Editing an antibody against an archaeal MJ1316 domain

An isoleucine in a surface loop, with a hydrophobic side chain to lean on and a backbone open to hydrogen bonding, was the landmark of this site. It belonged to the target, the MJ1316 RNA cyclic group end recognition domain-containing protein from a Thermoprotei archaeon.

The target sequence was: MTCVFYKYVVFRLRDFFNKVIWDPRERPEDYVVIFLSRGAPDDREIVSLKNLIKVYHRGFEIRTESGVKYIPFHRIIRIVNIREGKIIFSSPRLDKRDDEARKG

The starting antibody Fv, numbered sequentially along each chain, was: VH: QVQLQQSGPDVVRPGVSVKISCKGSGYTFTGYSMHWVKQSHAKSLEWIGVISPKSGKTKYNQKFKGKAAITVDKSSSTAYLELARLTSEDSAIYYCASIDLDTLLEYWGQGTSVTVSS VL: DIVLTQSPATLSVTPGDSVSLSCRASQTVGIVFHWYQQKSHESPRLLIKYVSHPDSGIPSRFSGSGSGTDFTLSINSVETEDFGMYFCQQARSYPRTFGAGTKLELK

Predicted starting complex, target first:
């Protein structure tokens, strides 16, 4: 069950990142991604999809403050549209804050 | 309409403690972290800490460890800030603030003035 | 802790002037950088989020720019309602920290 759910999540995330790159109606700068990053403050990093470089089958490549990084989708904690204040994705495994929260 | 309603001003003597309340309404209280911020008379803002209302987990600014204690009562949708062993340095306005992203303080309470006088 | 240094401490202006407020971080904060406005006797109000995104209902005369360590809040044609304090904030790291503020006041 966990394996099947993981594959569904990877498929949905890949579709989302491809949409951000290729759909001219999307504004990449409207999106931020929070992900696990050992050694960063609170083991987390936050990046703008303005800096999104390339989408791969199981992750994406992005420019960060420390250079270009490949981030696997399974490290993503949360994706937010900051213009609308809406959560686009929340990891069931990694985002342990408030799973019952309704987001507007 | 999101609202954060704080308890009224307190004037206290040095050495005692005070407990400030912040009641959230117009949203799902357990879905958002609650932050506390101190504003001294020099107008500077200092982040005190945060609580997750669902889990009760807290994180504190090191400067306020041993001074501040943040708690919640989920049944009343109320967060609390307790300040211990007050001195004149603790005289300030204290704000609660809430937002979902851990990075933004979009909704602020009206502030609670604490005055420590001898 | 990441220190945010705001300059100038005070800007004295006439309505209609355009101004820029500066905030410099002691280390990079990436895009996790916000501006707040605080008018006299009021709570702080979120003004610009993530460097350059105005919050809902913020007049278009307010804009933010910058990256990494150097950030600017611009007010094009100041109005009398704009007088007050402006604070920058980083939330890249704990503890969250604020600048000491810039006071915008009538000349």
């Amino acid at each position: 069950m966990t394996c099947v759910f993981y594959k569904y999540v990877v498929f949905r995330l890949r579709d989302f990142f491809n949409k951000v790159i290729w759909d001219p109606r999307e504004r990449p700068e409207d999106y931020v991604v929070i992900f696990l990053s050992r050694g960063a403050p609170d083991d987390r990093e936050i990046v703008s999809l303005k800096n999104l470089i390339k989408v791969y089958h199981r992750g994406f490549e992005i420019r960060t403050e420390s250079g270009v990084k490949y981030i696997p989708f399974h490290r993503i904690i949360r994706i937010v549209n900051i213009r609308e204040g809406k959560i686009i994705f929340s990891s069931p495994r990694l985002d342990k804050r408030d799973d019952e929260a309704r987001k507007g | 309409q999101v609202q954060l309603q704080q308890s009224g001003p307190d004037v206290v003597r040095p050495g005692v403690s005070v407990k400030i309340s912040c009641k959230g309404s117009g949203y799902t209280f357990t879905g958002y972290s609650m932050h506390w911020v101190k504003q001294s008379h020099a107008k500077s803002l200092e982040w005190i800490g945060v609580i997750s209302p669902k889990s009760g987990k807290t994180k504190y600014n090191q400067k306020f460890k041993g001074k501040a204690a943040i708690t919640v009562d989920k049944s009343s949708s109320t967060a609390y800030l307790e300040l211990a062993r007050l001195t004149s340095e603790d005289s300030a306005i204290y704000y609660c603030a809430s937002i979902d992203l851990d990075t933004l303080l979009e909704y602020w309470g009206q502030g609670t003035s604490v005055t420590v006088s001898s | 802790d990441i220190v945010l240094t705001q300059s100038p401490a005070t800007l004295s202006v006439t309505p209609g002037d355009s101004v820029s407020l500066s905030c410099r971080a002691s280390q990079t904060v990436g895009i996790v950088f916000h501006w707040y406005q605080q008018k006299s006797h009021e709570s702080p109000r979120l003004l610009i989020k993530y460097v350059s995104h105005p919050d809902s209902g913020i007049p278009s005369r307010f804009s933010g720019s910058g990256s990494g360590t150097d950030f600017t809040l611009s007010i094009n044609s100041v109005e009398t309602e704009d007088f007050g304090m402006y604070f920058c904030q980083q939330a890249r790291s704990y503890p969250r920290t604020f600048g000491a503020g810039t006071k915008l006041e009538l000349k």

Every structure and every effect on binding here came from computation, not experiment.

That isoleucine was target I82, and light-chain K49, Y50 and H53 gathered around it. CDR-L1 covered a largely hydrophobic patch of target strands, and light-chain R92 paired with target E45 and E65. Heavy-chain L101 rested on target V80, while CDR-H2 met target D98. This design was the first baseline, the best so far against which new edits were judged.

1. The first design combined heavy-chain G31->Y and P53->D with light-chain I31->T. Only I31, in CDR-L1, had made steady contact, against target V32, V47 and S48. The variant was predicted to be a far worse binder than the baseline. It had no reliable pose. Smaller, polar threonine may have suited that patch poorly, though either heavy-chain edit could have contributed.

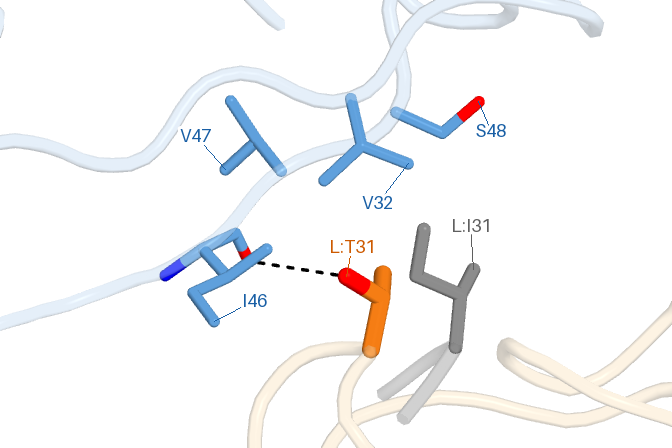
Light-chain I31->T is shown with the old side chain gray, the new one orange, and target V32, I46, V47 and S48 blue. The close-ups each come from a single predicted structure, whose polar contacts are dashed; the description keeps to bonds found in a majority of the models.

2. Next came heavy-chain G31->H and, in CDR-L2, light-chain Y50->K. The glycine had no steady partner, while the tyrosine had lain against target I82. According to the model, the pair probably lowered affinity greatly. The antibody could not be placed with confidence. A charged lysine was plausibly a poor substitute for an aromatic face beside isoleucine.

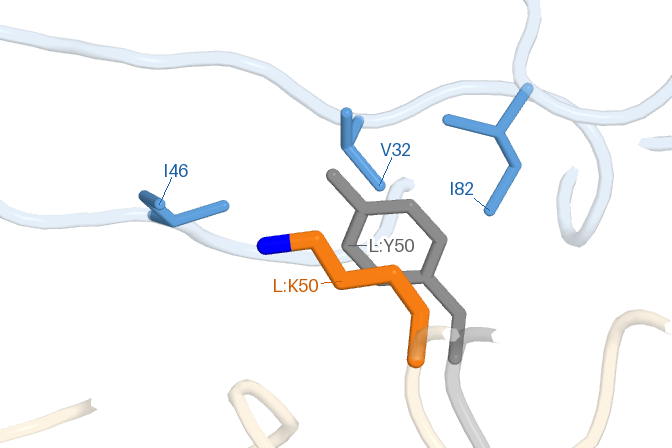
Light-chain Y50->K is shown with target V32, I46 and I82.

3. Heavy-chain T28->M and T30->D altered CDR-H1 threonines that had no lasting contact with the target. The predicted change in binding was essentially none, and the baseline stayed. Neither new side chain engaged the target, which probably explained the tolerance, although light-chain T28 lost its hydrogen bond to target E65.

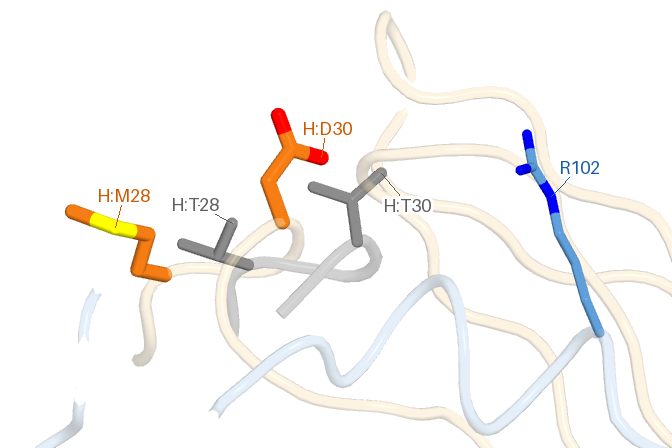
Heavy-chain T28->M and T30->D are shown with target R102.

4. Light-chain G30->N was paired with Y50->A on the same chain. The CDR-L1 glycine's backbone had hydrogen-bonded to target E65, and the tyrosine had covered target I82. This variant was modelled as a worse binder than the baseline. No dependable pose emerged. Alanine may have left I82 uncovered, or asparagine may have disturbed a backbone shape that glycine allowed.

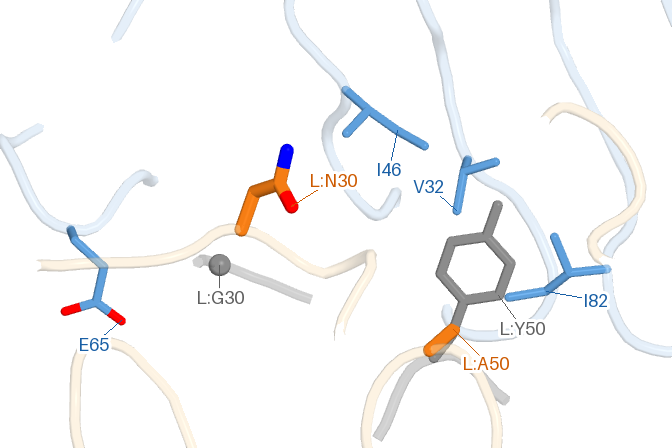
Light-chain Y50->A and G30->N are shown with target V32, I46, E65 and I82.

5. Heavy-chain G31->D came with light-chain H53->F and R92->K. G31 had been unengaged, H53 had touched target E29 and I82 and hydrogen-bonded to E29's backbone, and R92 had met target P41, E45 and E65. In the model, these edits probably left affinity about unchanged, and they were not kept. Phenylalanine spread over target E29, D30, I82 and R83, lysine lost arginine's salt bridges, and aspartate grazed target R97. Gains elsewhere, including a salt bridge from heavy-chain D102 to target R44, may have balanced the losses.

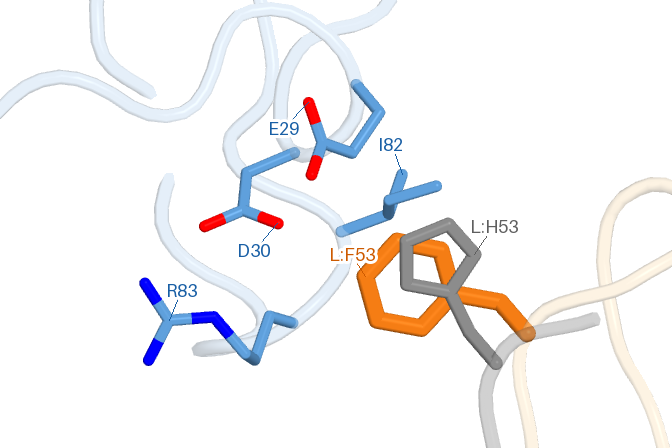
Light-chain H53->F is shown with target E29, D30, I82 and R83.

6. Heavy-chain P53->K, at a CDR-H2 position without steady contact, joined light-chain Y50->N and H53->F, whose old rings had both touched target I82. The computed effect on binding was a large decrease. The pose was too uncertain to read. Since phenylalanine had been tolerated in design 5, losing the tyrosine ring or the rigid proline seemed the likelier cause.

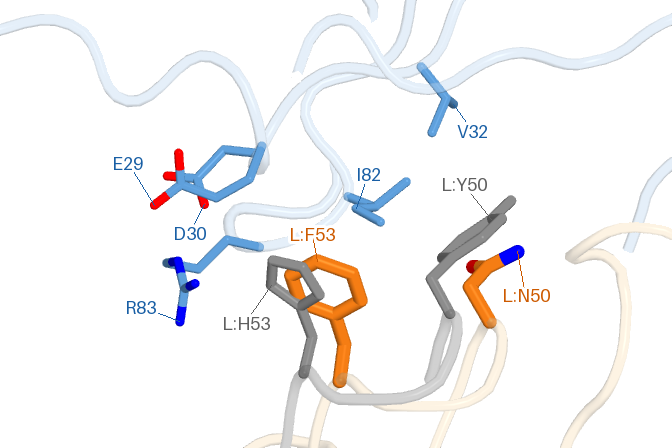
Light-chain H53->F and Y50->N are shown with target E29, D30, V32, I82 and R83.

7. Heavy-chain T28->D and D102->E changed residues in CDR-H1 and CDR-H3, neither in steady contact with the target. The variant was predicted to be a better binder and became the baseline. In a shifted pose, glutamate formed a salt bridge with target R78 and leaned on target I34, while light-chain Y94 left target D42. Glutamate's extra methylene probably supplied useful reach, though the edit was not tested alone. Heavy-chain D28 found no partner.

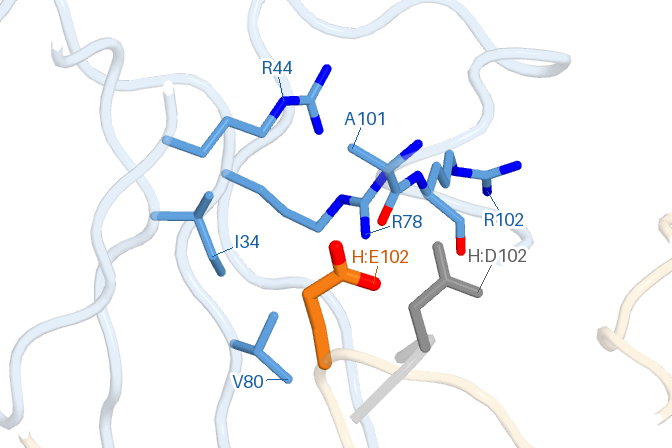
Heavy-chain D102->E is shown with target I34, R44, R78 and V80, the old binder overlaid on the new pose.

8. Heavy-chain L104->R and E106->D replaced CDR-H3 residues that had no stable hold on the target. By the model's account, they probably raised affinity, and both were carried forward. The pose shifted again. Arginine hydrogen-bonded to the backbone of target R83 and lay along E84 and G85, suggesting that a long side chain with a donor tip suited this loop. Heavy-chain E102 gained target V80, light-chain Y50 lost a contact with target V32, and heavy-chain D106 remained unengaged.

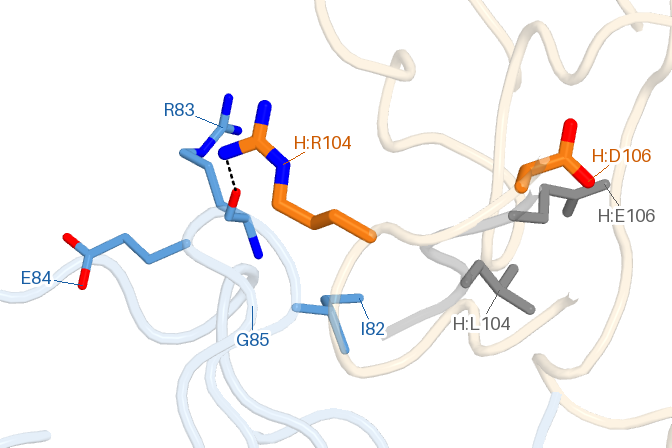
Heavy-chain L104->R and E106->D are shown with target I82, R83, E84 and G85, the old binder overlaid on the new pose.

9. Heavy-chain D100->S accompanied light-chain Y94->L. The CDR-H3 aspartate had no steady partner, while the CDR-L3 tyrosine had by now hydrogen-bonded to the backbone of target R102. The predicted change in binding was a steep drop. Leucine, lacking the hydroxyl, only brushed target K103 and G104. The pose moved, and heavy-chain R104 lost its hold on target R83 through G85, so either replaced residue may have helped position the antibody.

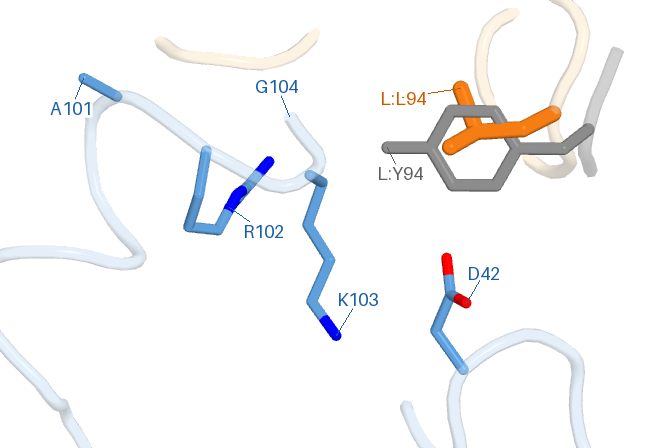
Light-chain Y94->L is shown with target D42, A101, R102, K103 and G104.

10. In CDR-H2, heavy-chain S52->D and K59->T replaced residues that had grazed target D98 and A101, respectively. This variant was expected to bind far worse than the baseline. The aspartate sat close to target D98, and threonine made no steady contact. Adding a negative charge while removing a positive one may have been costly beside this acidic stretch.

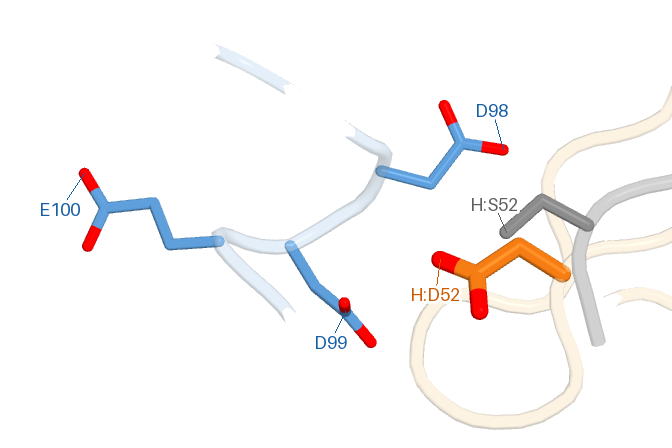
Heavy-chain S52->D is shown with target D98, D99 and E100.

11. Heavy-chain S33->T, at an unengaged CDR-H1 position, came with light-chain R92->K and S93->L. Both CDR-L3 residues had rested on target P41, and arginine had also hydrogen-bonded to the backbone of target R44. The model suggested that these edits probably lowered affinity. Lysine lost that bond, leucine stayed on P41, and threonine skimmed target E100 and K103. Light-chain V32 also left target I46. These losses apparently outweighed new contacts from light-chain Y94 to target P41 and D42.

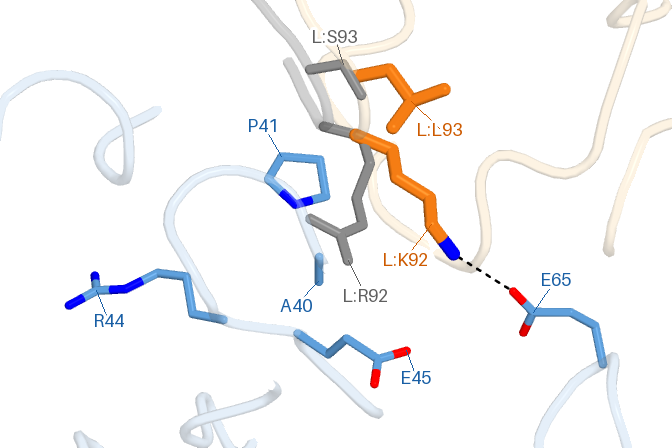
Light-chain R92->K and S93->L are shown with target A40, P41, R44, E45 and E65.

12. Heavy-chain S52->D returned with T103->M and L105->H in CDR-H3. Serine had brushed target D98, threonine had brushed target G85, and leucine had no steady partner. The computed effect on binding was an increase, making this the baseline. Methionine settled against target G85 and I87, and light-chain H53 moved its hydrogen bond from target E29's backbone to D30. Heavy-chain H105 stayed unengaged, while D52 pressed against the like-charged target E100. Methionine's longer hydrophobic reach was a plausible cause, but no design isolated it.

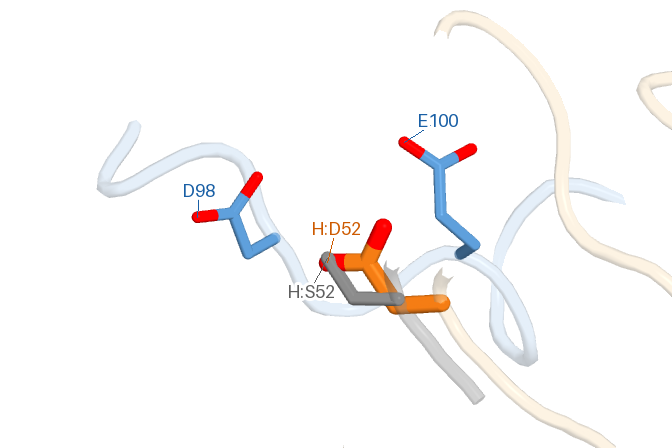
Heavy-chain S52->D is shown with target D98 and E100.

13. Heavy-chain E102->D and R104->L were combined with light-chain H53->F. On the target, glutamate had held R78 and V80, arginine R83 through G85, and histidine D30, I82 and R83. The variant was modelled as a far worse binder than the baseline. In a shifted pose, aspartate kept its partners and added target R97, but leucine and phenylalanine offered packing without hydrogen bonds. Heavy-chain M103 also came away from target G85 and I87. The extra salt bridge apparently could not repay those losses.

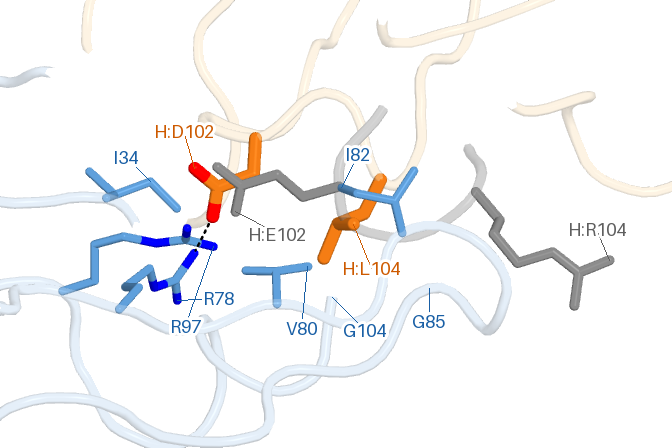
Heavy-chain E102->D and R104->L are shown with target R78, V80, G85 and R97.

14. Heavy-chain G31->D and D100->E came with light-chain Q89->L in CDR-L3. Glycine had been unengaged, aspartate had come to rest on target K103, and glutamine had grazed target G104. According to the model, affinity probably fell sharply. None of the new residues made steady contact. Losing the K103 contact may have mattered, but the contacts did not explain so large a fall.

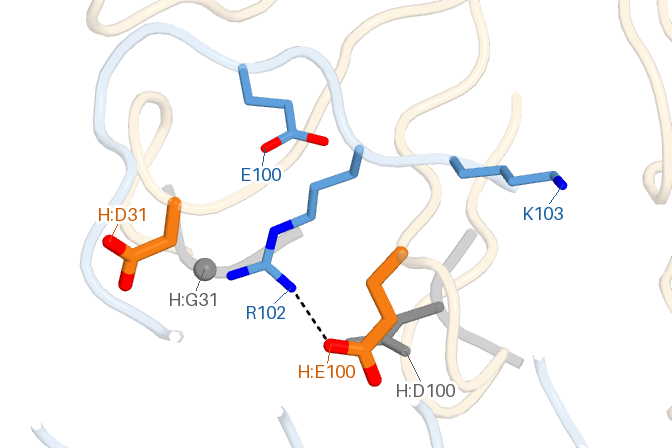
Heavy-chain D100->E and G31->D are shown with target E100, R102 and K103.

15. Heavy-chain D52->N was paired with light-chain H53->W. Aspartate had lain against target E100, while histidine had hydrogen-bonded to target D30 and touched I82 and R83. The predicted change in binding was a large decrease. No trustworthy pose remained. Tryptophan may have been too bulky beside the I82 loop, though a cost from asparagine could not be excluded.

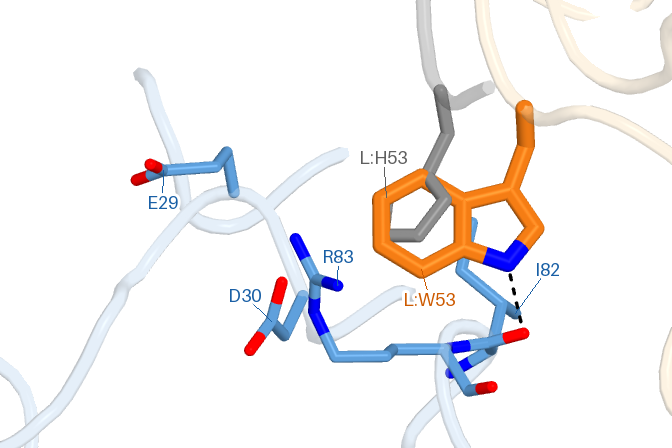
Light-chain H53->W is shown with target E29, D30, I82 and R83.

The best overall was design 12, with a confidently modelled interface and far better predicted binding than the start. It carried heavy-chain T28->D, S52->D, D102->E, T103->M, L104->R, L105->H and E106->D, and an unchanged light chain.

Its sequence was: VH: QVQLQQSGPDVVRPGVSVKISCKGSGYDFTGYSMHWVKQSHAKSLEWIGVIDPKSGKTKYNQKFKGKAAITVDKSSSTAYLELARLTSEDSAIYYCASIDLEMRHDYWGQGTSVTVSS VL: DIVLTQSPATLSVTPGDSVSLSCRASQTVGIVFHWYQQKSHESPRLLIKYVSHPDSGIPSRFSGSGSGTDFTLSINSVETEDFGMYFCQQARSYPRTFGAGTKLELK

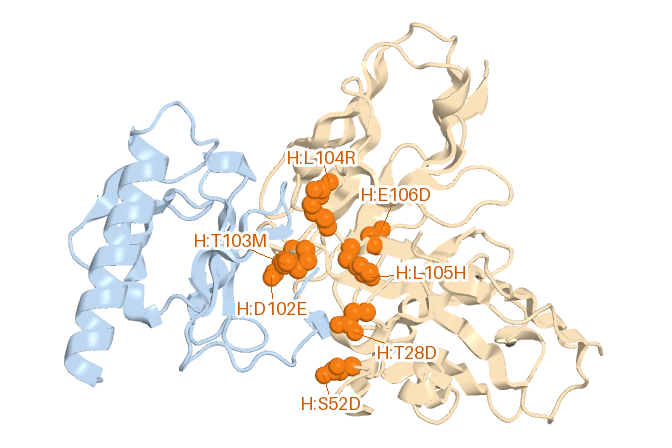
The final complex is shown with the target pale blue, the binder pale orange, and side chains that differ from the start as orange spheres.

The predictions favored long CDR-H3 side chains: glutamate at heavy-chain 102 for target R78 and V80, methionine at 103 for target G85 and I87, and arginine at 104 for the backbone of target R83. On the light chain, they favored hydrophobic I31 and V32 over the target strands, aromatic Y50 on target I82, and a modest ring at 53, with R92 facing target P41 and E45 and tyrosine retained at 94.

They disfavored designs that removed the light-chain Y50 ring, put threonine at light-chain 31 or tryptophan at 53, or replaced heavy-chain D100. Aspartate at heavy-chain 52, beside the target's acidic loop, depended on its company and fared badly when heavy-chain K59 was also lost. Because edits always came in groups, each of these preferences remained an inference.